# An antibody Fv against a bacterial EthD family reductase

## The starting interface

The target was a bacterial EthD family reductase, and the binder was an antibody Fv. All structures and effects on binding were computed predictions, not measurements.

Target sequence: MTNDEGRTNSTFVIRPLSFVKTQMLKVISLLKRRDDMSREEFYNWAMEHGERGKNIPTLKQYRINVARLDEPEAAFDAISEMWFDDVAAFDAGFATEVGKAAREDAMAHCSQRVHVRVEENILK

Starting design: VH: QVQLVQSGAEVKKPGSSVKVSCKASGGSFSKYYFSWVRQAPGQGLEWMGGINPKYDRTNYAQKFQGRVTITADESTSTAYMELSSLRSEDTAVYYCARALDEDSSSVLGVWGQGTTVTVSS VL: QSVLTQPPSVSEAPRQRVTISCSGSSSNVRYLLVNWYQQLPGKAPKLLIYYNKLRASGVSDRFSGSKSGTSASLAISGLQSEDEADYYCAALLSSGRELVFGGGTQLTVL

Folding the sequences together gives this model.
């Protein structure tokens, strides 16, 4: 009995009991626009920047959050969330041509760019 | 409150240039982005370009790159648009518009009355 | 052609509601912030709505804006003859360097 017909066997697989959190590295980037850019101009740049940066090879998940234009100016104009397997993956991603281009693009459009490596805790 | 008053109508020959002025009063000038938008007879609105006077930073629509020059004179609170190598297709009403606020550079909150430019042989 | 596409005309009866669409011709339009202008015959345009949904000062609450995905809409309720005008959507392209207008929509109140 075997199997060449597309089997499945499945069988029995013991279901994992938990959603045990992976050991992924999460990096928050805090971005402030250049003095000569409006908040609207930066908003539009941030979306295009995100579309290019999502292609960093080691980047597993990526969100870009842009400050609401219908509210008073916040301390930062955009906040990105990046997930990598570990610090080595982060370093490798930003060493690629895509990663270097994304870093250079951000440096050219931001007066401030701060990375914080965080441990994410989901409480609700 | 803030008003944009444009220079008067112009009649031009093909191949010449036109320079339209837009004077702002009743508000700050240098902090706001100013745009130039034209409308040919029976046609829609077409953005040509704009300037932030504080930073002397200009942007031009690709269609007009090389033919349009936008400048500003902070001492007179006046923006200018010059279009060269005029053709009959450039016959239009030319509007200046100021951004709604410093944060909303493309949101055209205040409009001038328009300047009719007629290009005829 | 235009990045932003509007129907050339729409019509609706007095006191009814009409919507005017503004849709992108490319996948990046869903990120754009859409503004709306009214142009009465012989007049300069007037800002109605900005950032998809915020009403400009002095604009009646009969005018509302929304955006879903790649499509933005201007809605006008309680139509009146004074609403007969051309309506334009506009957006700053994501390059941050070029503002574009839709082709315009002529509204007729029948």

Numbering is sequential along each chain. Binder residues are marked VH or VL, and unmarked residues are the target's.

The Fv sat across an acidic loop and the adjoining helix. VH Y55 and VH R57 held the loop at D35 and D36, while CDR-H3 hydrogen-bonded to S38 and E40 and formed a salt bridge with R39. VL covered the helix from E40 to E51 and reached L69. Each design was made from the best so far, termed the baseline, and compared with it.

## CDR-H3 and the VL loops around E40

The first design carried VH S104->D/VL L54->T, at residues that had only grazed E40 and D70, respectively. Predicted affinity was severely compromised. No reliable pose emerged. A carboxylate beside E40 may have been repelled, although neither mutation was tested alone.

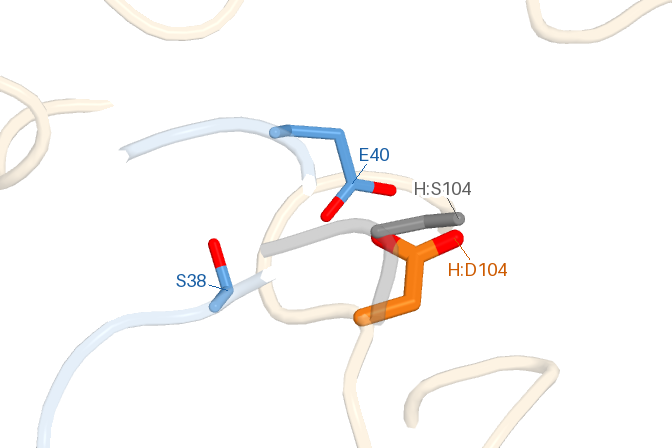
VH S104->D near S38 and E40, with the old side chain gray, the new one orange and target residues blue. In every panel, a dashed line is a polar contact in that particular model; a bond that most other predictions lack is treated as absent in the text.

In VH S104->H/VL N28->D/VL S94->G, the first two residues had lain at the fringes of E40 and E48, and VL S94 had hydrogen-bonded to E48. According to the model, binding decreased. The pose was uncertain, but removing a hydroxyl and adding negative charge near E48 were plausible costs.

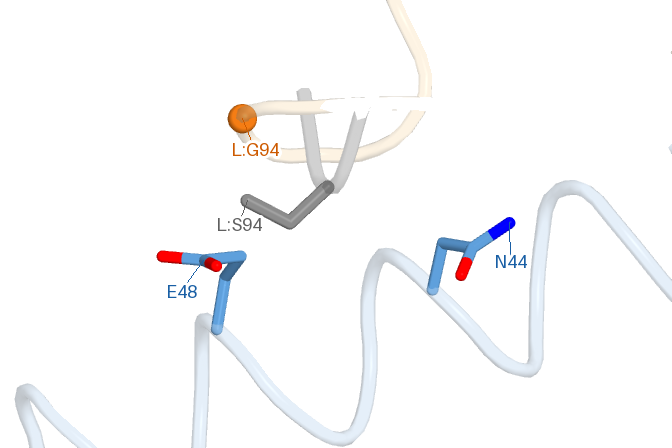
VL S94->G near N44 and E48.

VL Y51->I/VL L92->Y/VL G96->R replaced a tyrosine resting on E40 and L69, a leucine against E40 and E41, and a glycine just reaching E41. The design was predicted to bind about as well as the baseline. VL I51 retained L69, VL Y92 packed on N44, and VL R96 found no stable partner. New backbone hydrogen bonds from VL S94 and VL S95 to E48 may have offset the packing lost around E40.

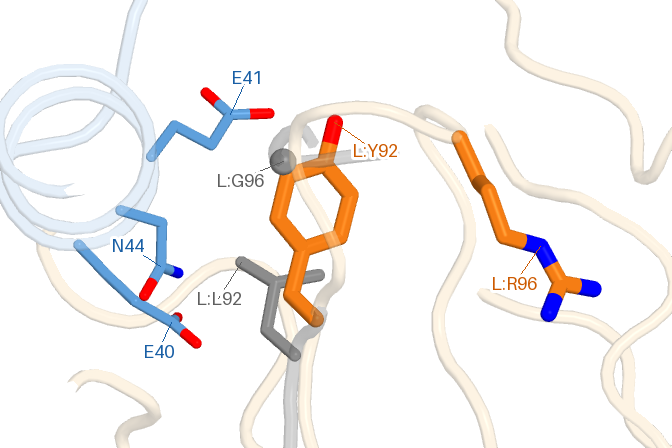
VL L92->Y/VL G96->R with E40, E41 and N44.

VH S105->T/VH S106->D altered serines that had hydrogen-bonded to S38 and E40, respectively, with both backbones also bonding to E40. Modelled association was strongly disfavored. The Fv had no dependable placement, possibly because aspartate put a negative charge where a hydroxyl had bonded to E40.

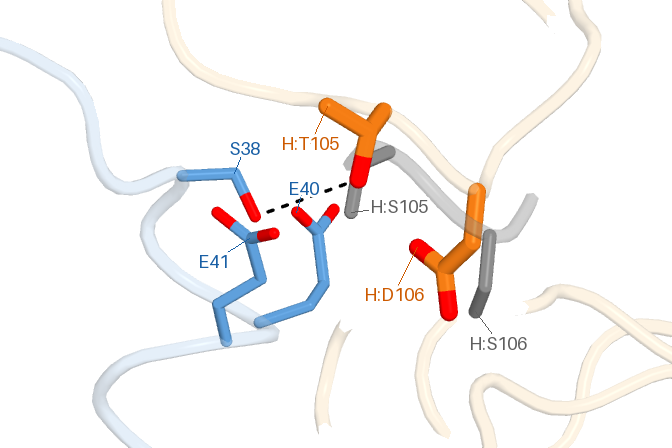
VH S105->T/VH S106->D with S38, E40 and E41.

## The D35–R39 loop and the adjoining helix

The next design was VH D103->T/VL Y31->W. The aspartate had paired with R39 but lain close to E73, and the tyrosine had packed on M47 and hydrogen-bonded to E51. Predicted affinity improved greatly, and this became the baseline. VH T103 kept packing on R39 and bonded to its backbone. VL W31 spread across Y43, M47, E48 and E51, hydrogen-bonding to E48, while VH S104 and VL Y51 gained hydrogen bonds to E40. Relief of repulsion from E73 and the broader aromatic surface could each have helped.

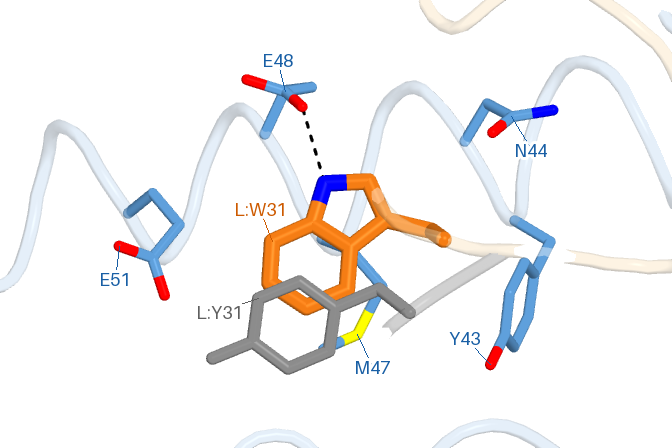
VL Y31->W with Y43, N44, M47, E48 and E51.

VH Y33->R/VH F34->Y/VL L93->S changed two aromatic residues without stable target contacts and a leucine that skimmed N44. The model indicated increased binding, and all three mutations were carried forward. VH R33 hydrogen-bonded to the D36 backbone and packed on S38, VL S93 made a backbone hydrogen bond to N44, and VH Y34 remained out of contact. VH Y55 and VH R57 lost polar contacts, but arginine plausibly suited the acidic loop well enough to compensate.

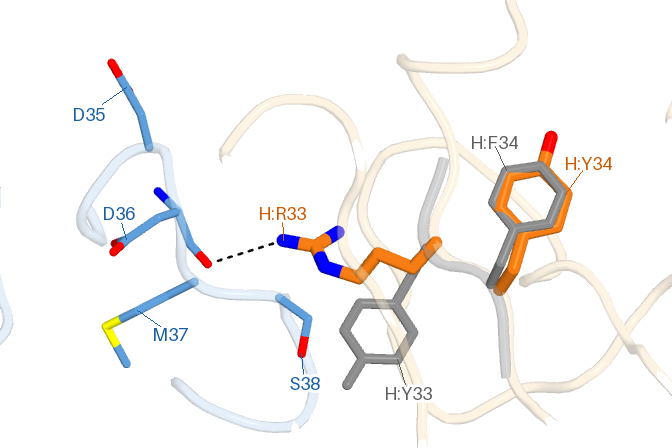
VH Y33->R/VH F34->Y with D35, D36, M37 and S38.

In VH S106->A/VH G109->A, the serine had bonded to E40 through both hydroxyl and backbone, whereas the glycine had no lasting contact. Predicted binding was essentially unchanged, so the baseline stayed. VH A106 kept the backbone bond and packed on E40, and VH A109 made no steady contact. The hydroxyl therefore appeared dispensable.

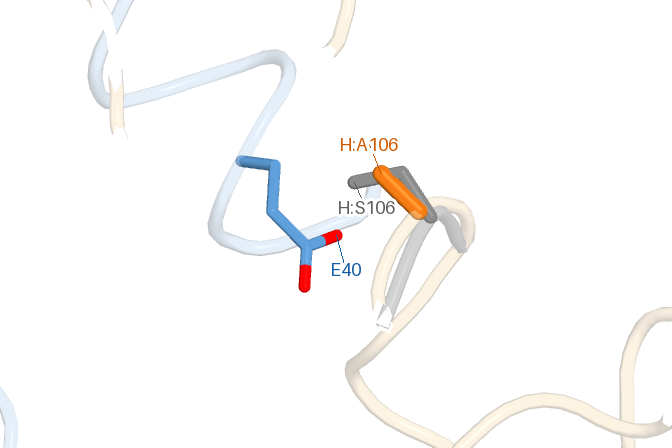
VH S106->A beside E40.

VH S105->H/VL L33->N replaced the serine bonded to S38 and a leucine packed against E40, Y43 and L69. Computed association was less favorable than the baseline's. Histidine kept the backbone bond to E40 but merely packed on S38, and asparagine retained only L69. Loss of the serine's hydrogen bond or of nonpolar cover may have outweighed the polar contacts VH R57 recovered.

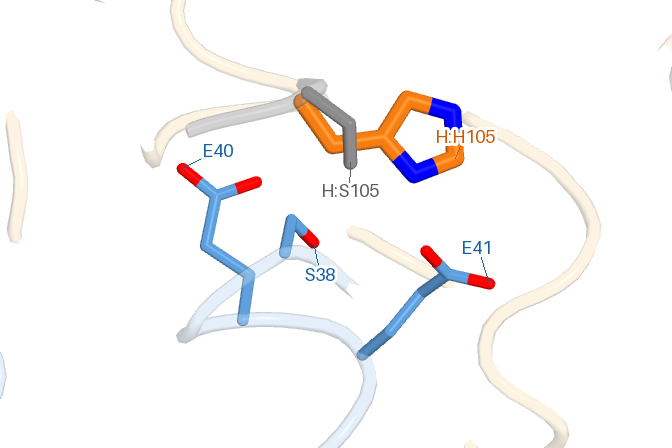
VH S105->H with S38, E40 and E41.

VH R33->L/VH T103->G removed the arginine contacting D36 and S38 and the threonine side chain lying on R39. Predicted affinity was compromised. Leucine did not engage the target, and glycine kept only the backbone bond to R39. A new salt bridge from VH D101 to R39 and restored bonds from CDR-H2 apparently did not make up for these losses.

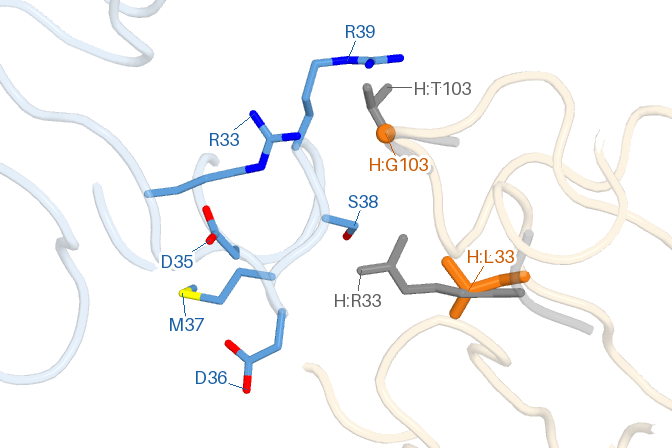
VH T103->G/VH R33->L with target residues R33, D35, D36, M37, S38 and R39.

## CDR-L3, CDR-L1 and the surrounding loops

VL G96->S was a single mutation at a residue that had barely reached E41. According to the model, it increased binding, and it joined the baseline. The serine had no steady target contact. Instead, VL R30 formed a salt bridge with E51 and VL L32 packed on Y43, while VL W31 left M47 and E51 and VL S93 lost its bond to N44. The effect seemed indirect, perhaps because replacing a flexible glycine reshaped CDR-L3 and reseated VL.

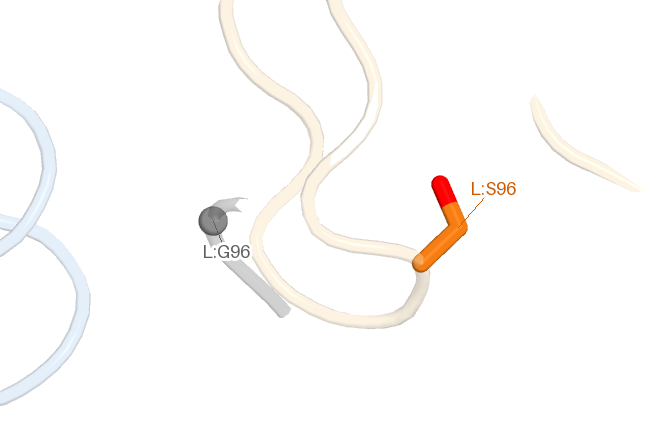
VL G96->S, with the old binder laid onto the new pose and no target residue close enough to draw.

VH R57->L/VH S104->A/VL L33->P affected an arginine that now formed salt bridges with D36 and E41, a serine bonded to E40, and the leucine covering E40, Y43 and L69. The design was predicted to be a far poorer binder. No trustworthy pose was found. Lost charge pairing, a lost hydroxyl or distortion of CDR-L1 by proline could each have been responsible.

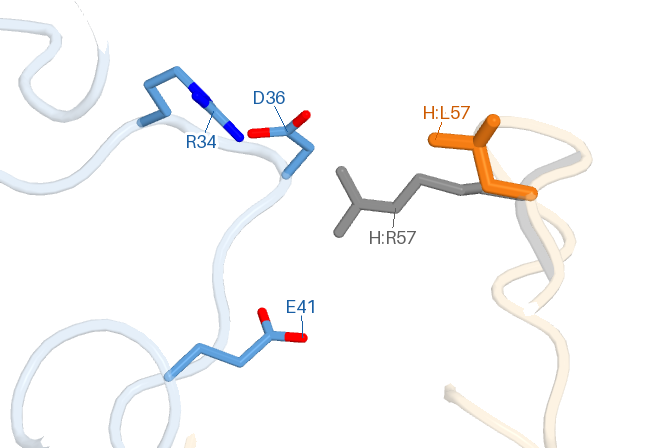
VH R57->L with R34, D36 and E41, the variant laid onto the earlier design's pose.

In VL L32->N/VL S94->N, the leucine had packed on Y43, N44 and M47, and the serine on N44. Modelled association was heavily disfavored. VL N32 retained only N44, and VL R30 disengaged from E51. Although VL N94 hydrogen-bonded to E48, a polar amide was probably a poor substitute for leucine over Y43 and M47.

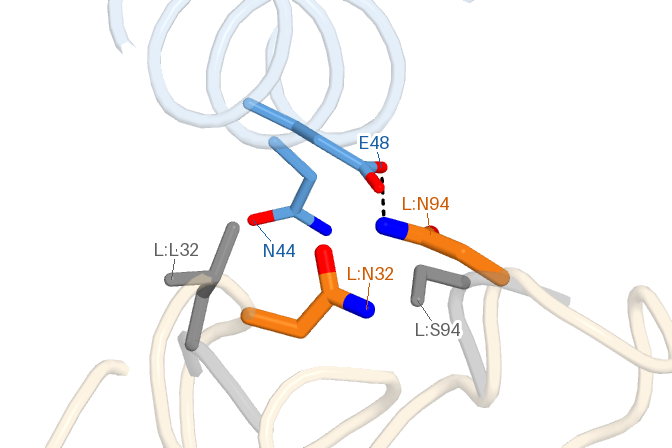
VL L32->N/VL S94->N with N44 and E48, the old binder laid onto the new pose.

VH Y32->S/VL A56->P/VL S96->G involved only residues without steady target contacts. Predicted affinity fell sharply. The restored glycine brushed E41 and N44, and the other two positions stayed out of contact. VL L32 lost its packing on Y43 and N44, and VL R30 its packing on E51. This fitted an indirect role for VL S96, though the accompanying mutations may also have disturbed the loops.

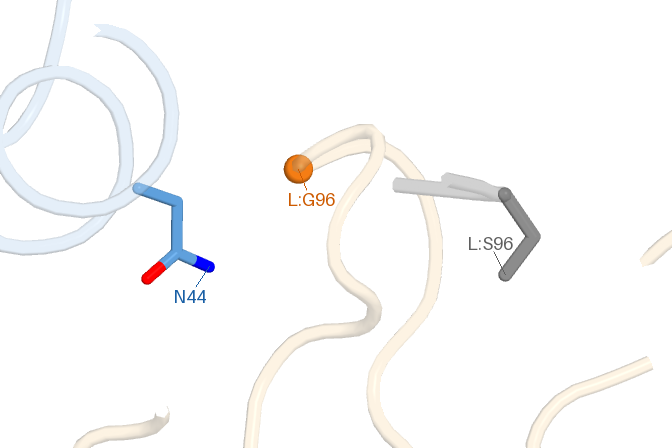
VL S96->G near N44, with the old binder laid onto the new pose.

## The helix glutamates

VL R30->Y replaced the arginine paired with E51. The model left binding about the same, and the baseline was retained. Tyrosine made no stable contact and VL L32 left N44, while VH V107 gained packing on E40. The peripheral salt bridge thus seemed to contribute little.

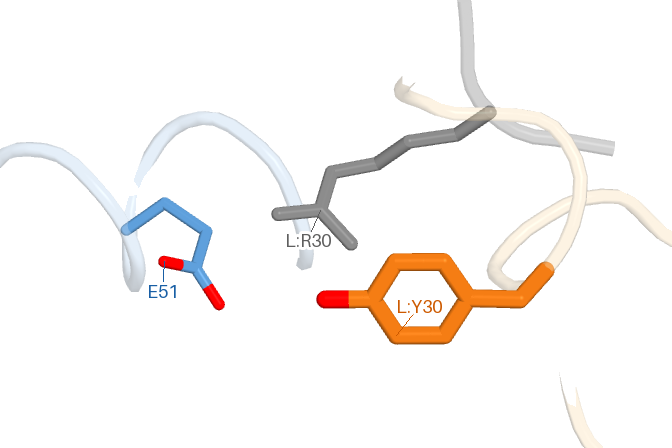
VL R30->Y near E51, with the old binder laid onto the new pose.

VH S106->T added a methyl group to a residue hydrogen-bonded to E40. Predicted binding matched that of the baseline, which was kept. Threonine preserved both the side-chain and backbone bonds. Together with the alanine design, this suggested that small, uncharged residues fitted here.

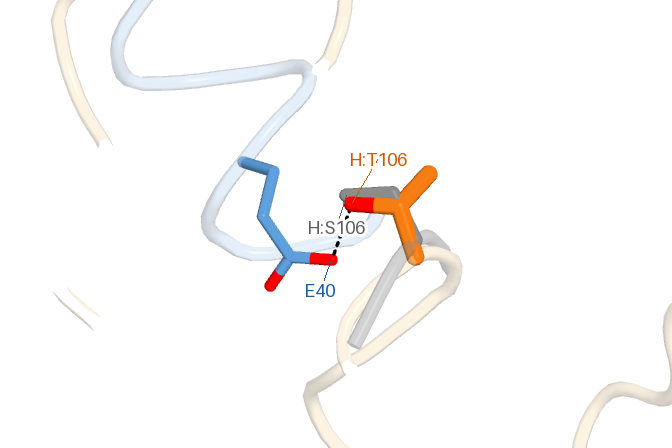
VH S106->T beside E40.

VH S104->Q/VH S105->E/VL L54->I changed serines bonded to E40 and S38 and a leucine lying on L69 and D70. Computed association was disfavored relative to the baseline. Glutamine packed on E40 without a hydrogen bond, and isoleucine lost L69. Glutamate still bonded to S38 but sat close to E41. Repulsion there may have added to these losses, despite a new salt bridge from VL R97 to E41.

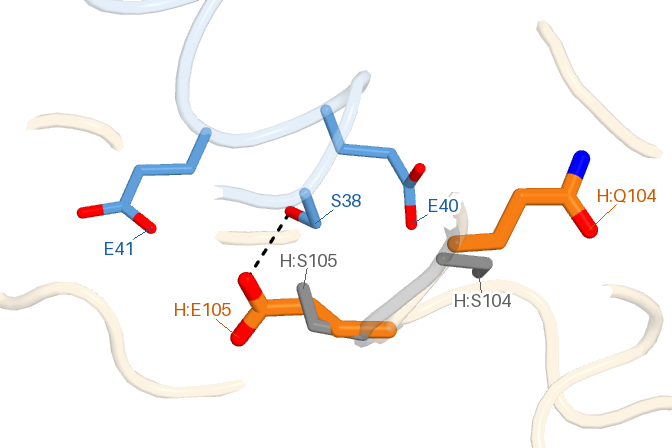
VH S105->E/VH S104->Q with S38, E40 and E41.

## The overall interface

The best design combined VH Y33->R/VH F34->Y/VH D103->T with VL Y31->W/VL L93->S/VL G96->S. It had a confidently modelled interface and was predicted to bind far better than the starting design.

Final design: VH: QVQLVQSGAEVKKPGSSVKVSCKASGGSFSKYRYSWVRQAPGQGLEWMGGINPKYDRTNYAQKFQGRVTITADESTSTAYMELSSLRSEDTAVYYCARALDETSSSVLGVWGQGTTVTVSS VL: QSVLTQPPSVSEAPRQRVTISCSGSSSNVRWLLVNWYQQLPGKAPKLLIYYNKLRASGVSDRFSGSKSGTSASLAISGLQSEDEADYYCAALSSSSRELVFGGGTQLTVL

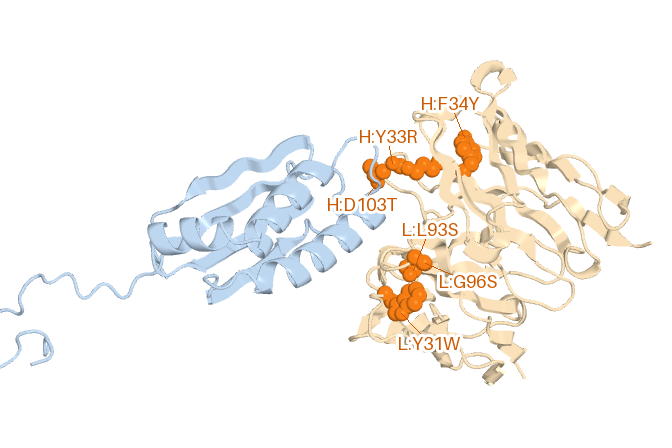
The final complex, with the target pale blue, the binder pale orange and side chains that differ from the start as orange spheres.

The predictions favored a polar, uncharged CDR-H3 tip around S38, R39 and E40: threonine at VH 103, serines at VH 104 and VH 105, and serine, threonine or alanine at VH 106. At the acidic loop, they favored arginines at VH 33 and VH 57. Leucines at VL 32, VL 33 and VL 54 supplied nonpolar cover for Y43, M47 and L69. Serine was preferred to glycine at VL 96, apparently for loop shape. VL W31 arrived with the largest gain but had no steady contact in the final pose, and the salt bridge to E51 appeared optional.

The predictions disfavored designs with acidic residues at VH 104–106, beside E40 and E41, along with those replacing either VH arginine with leucine or putting asparagine at VL 32 or VL 33. Most of these preferences were inferred from combined mutations, so individual contributions remained uncertain.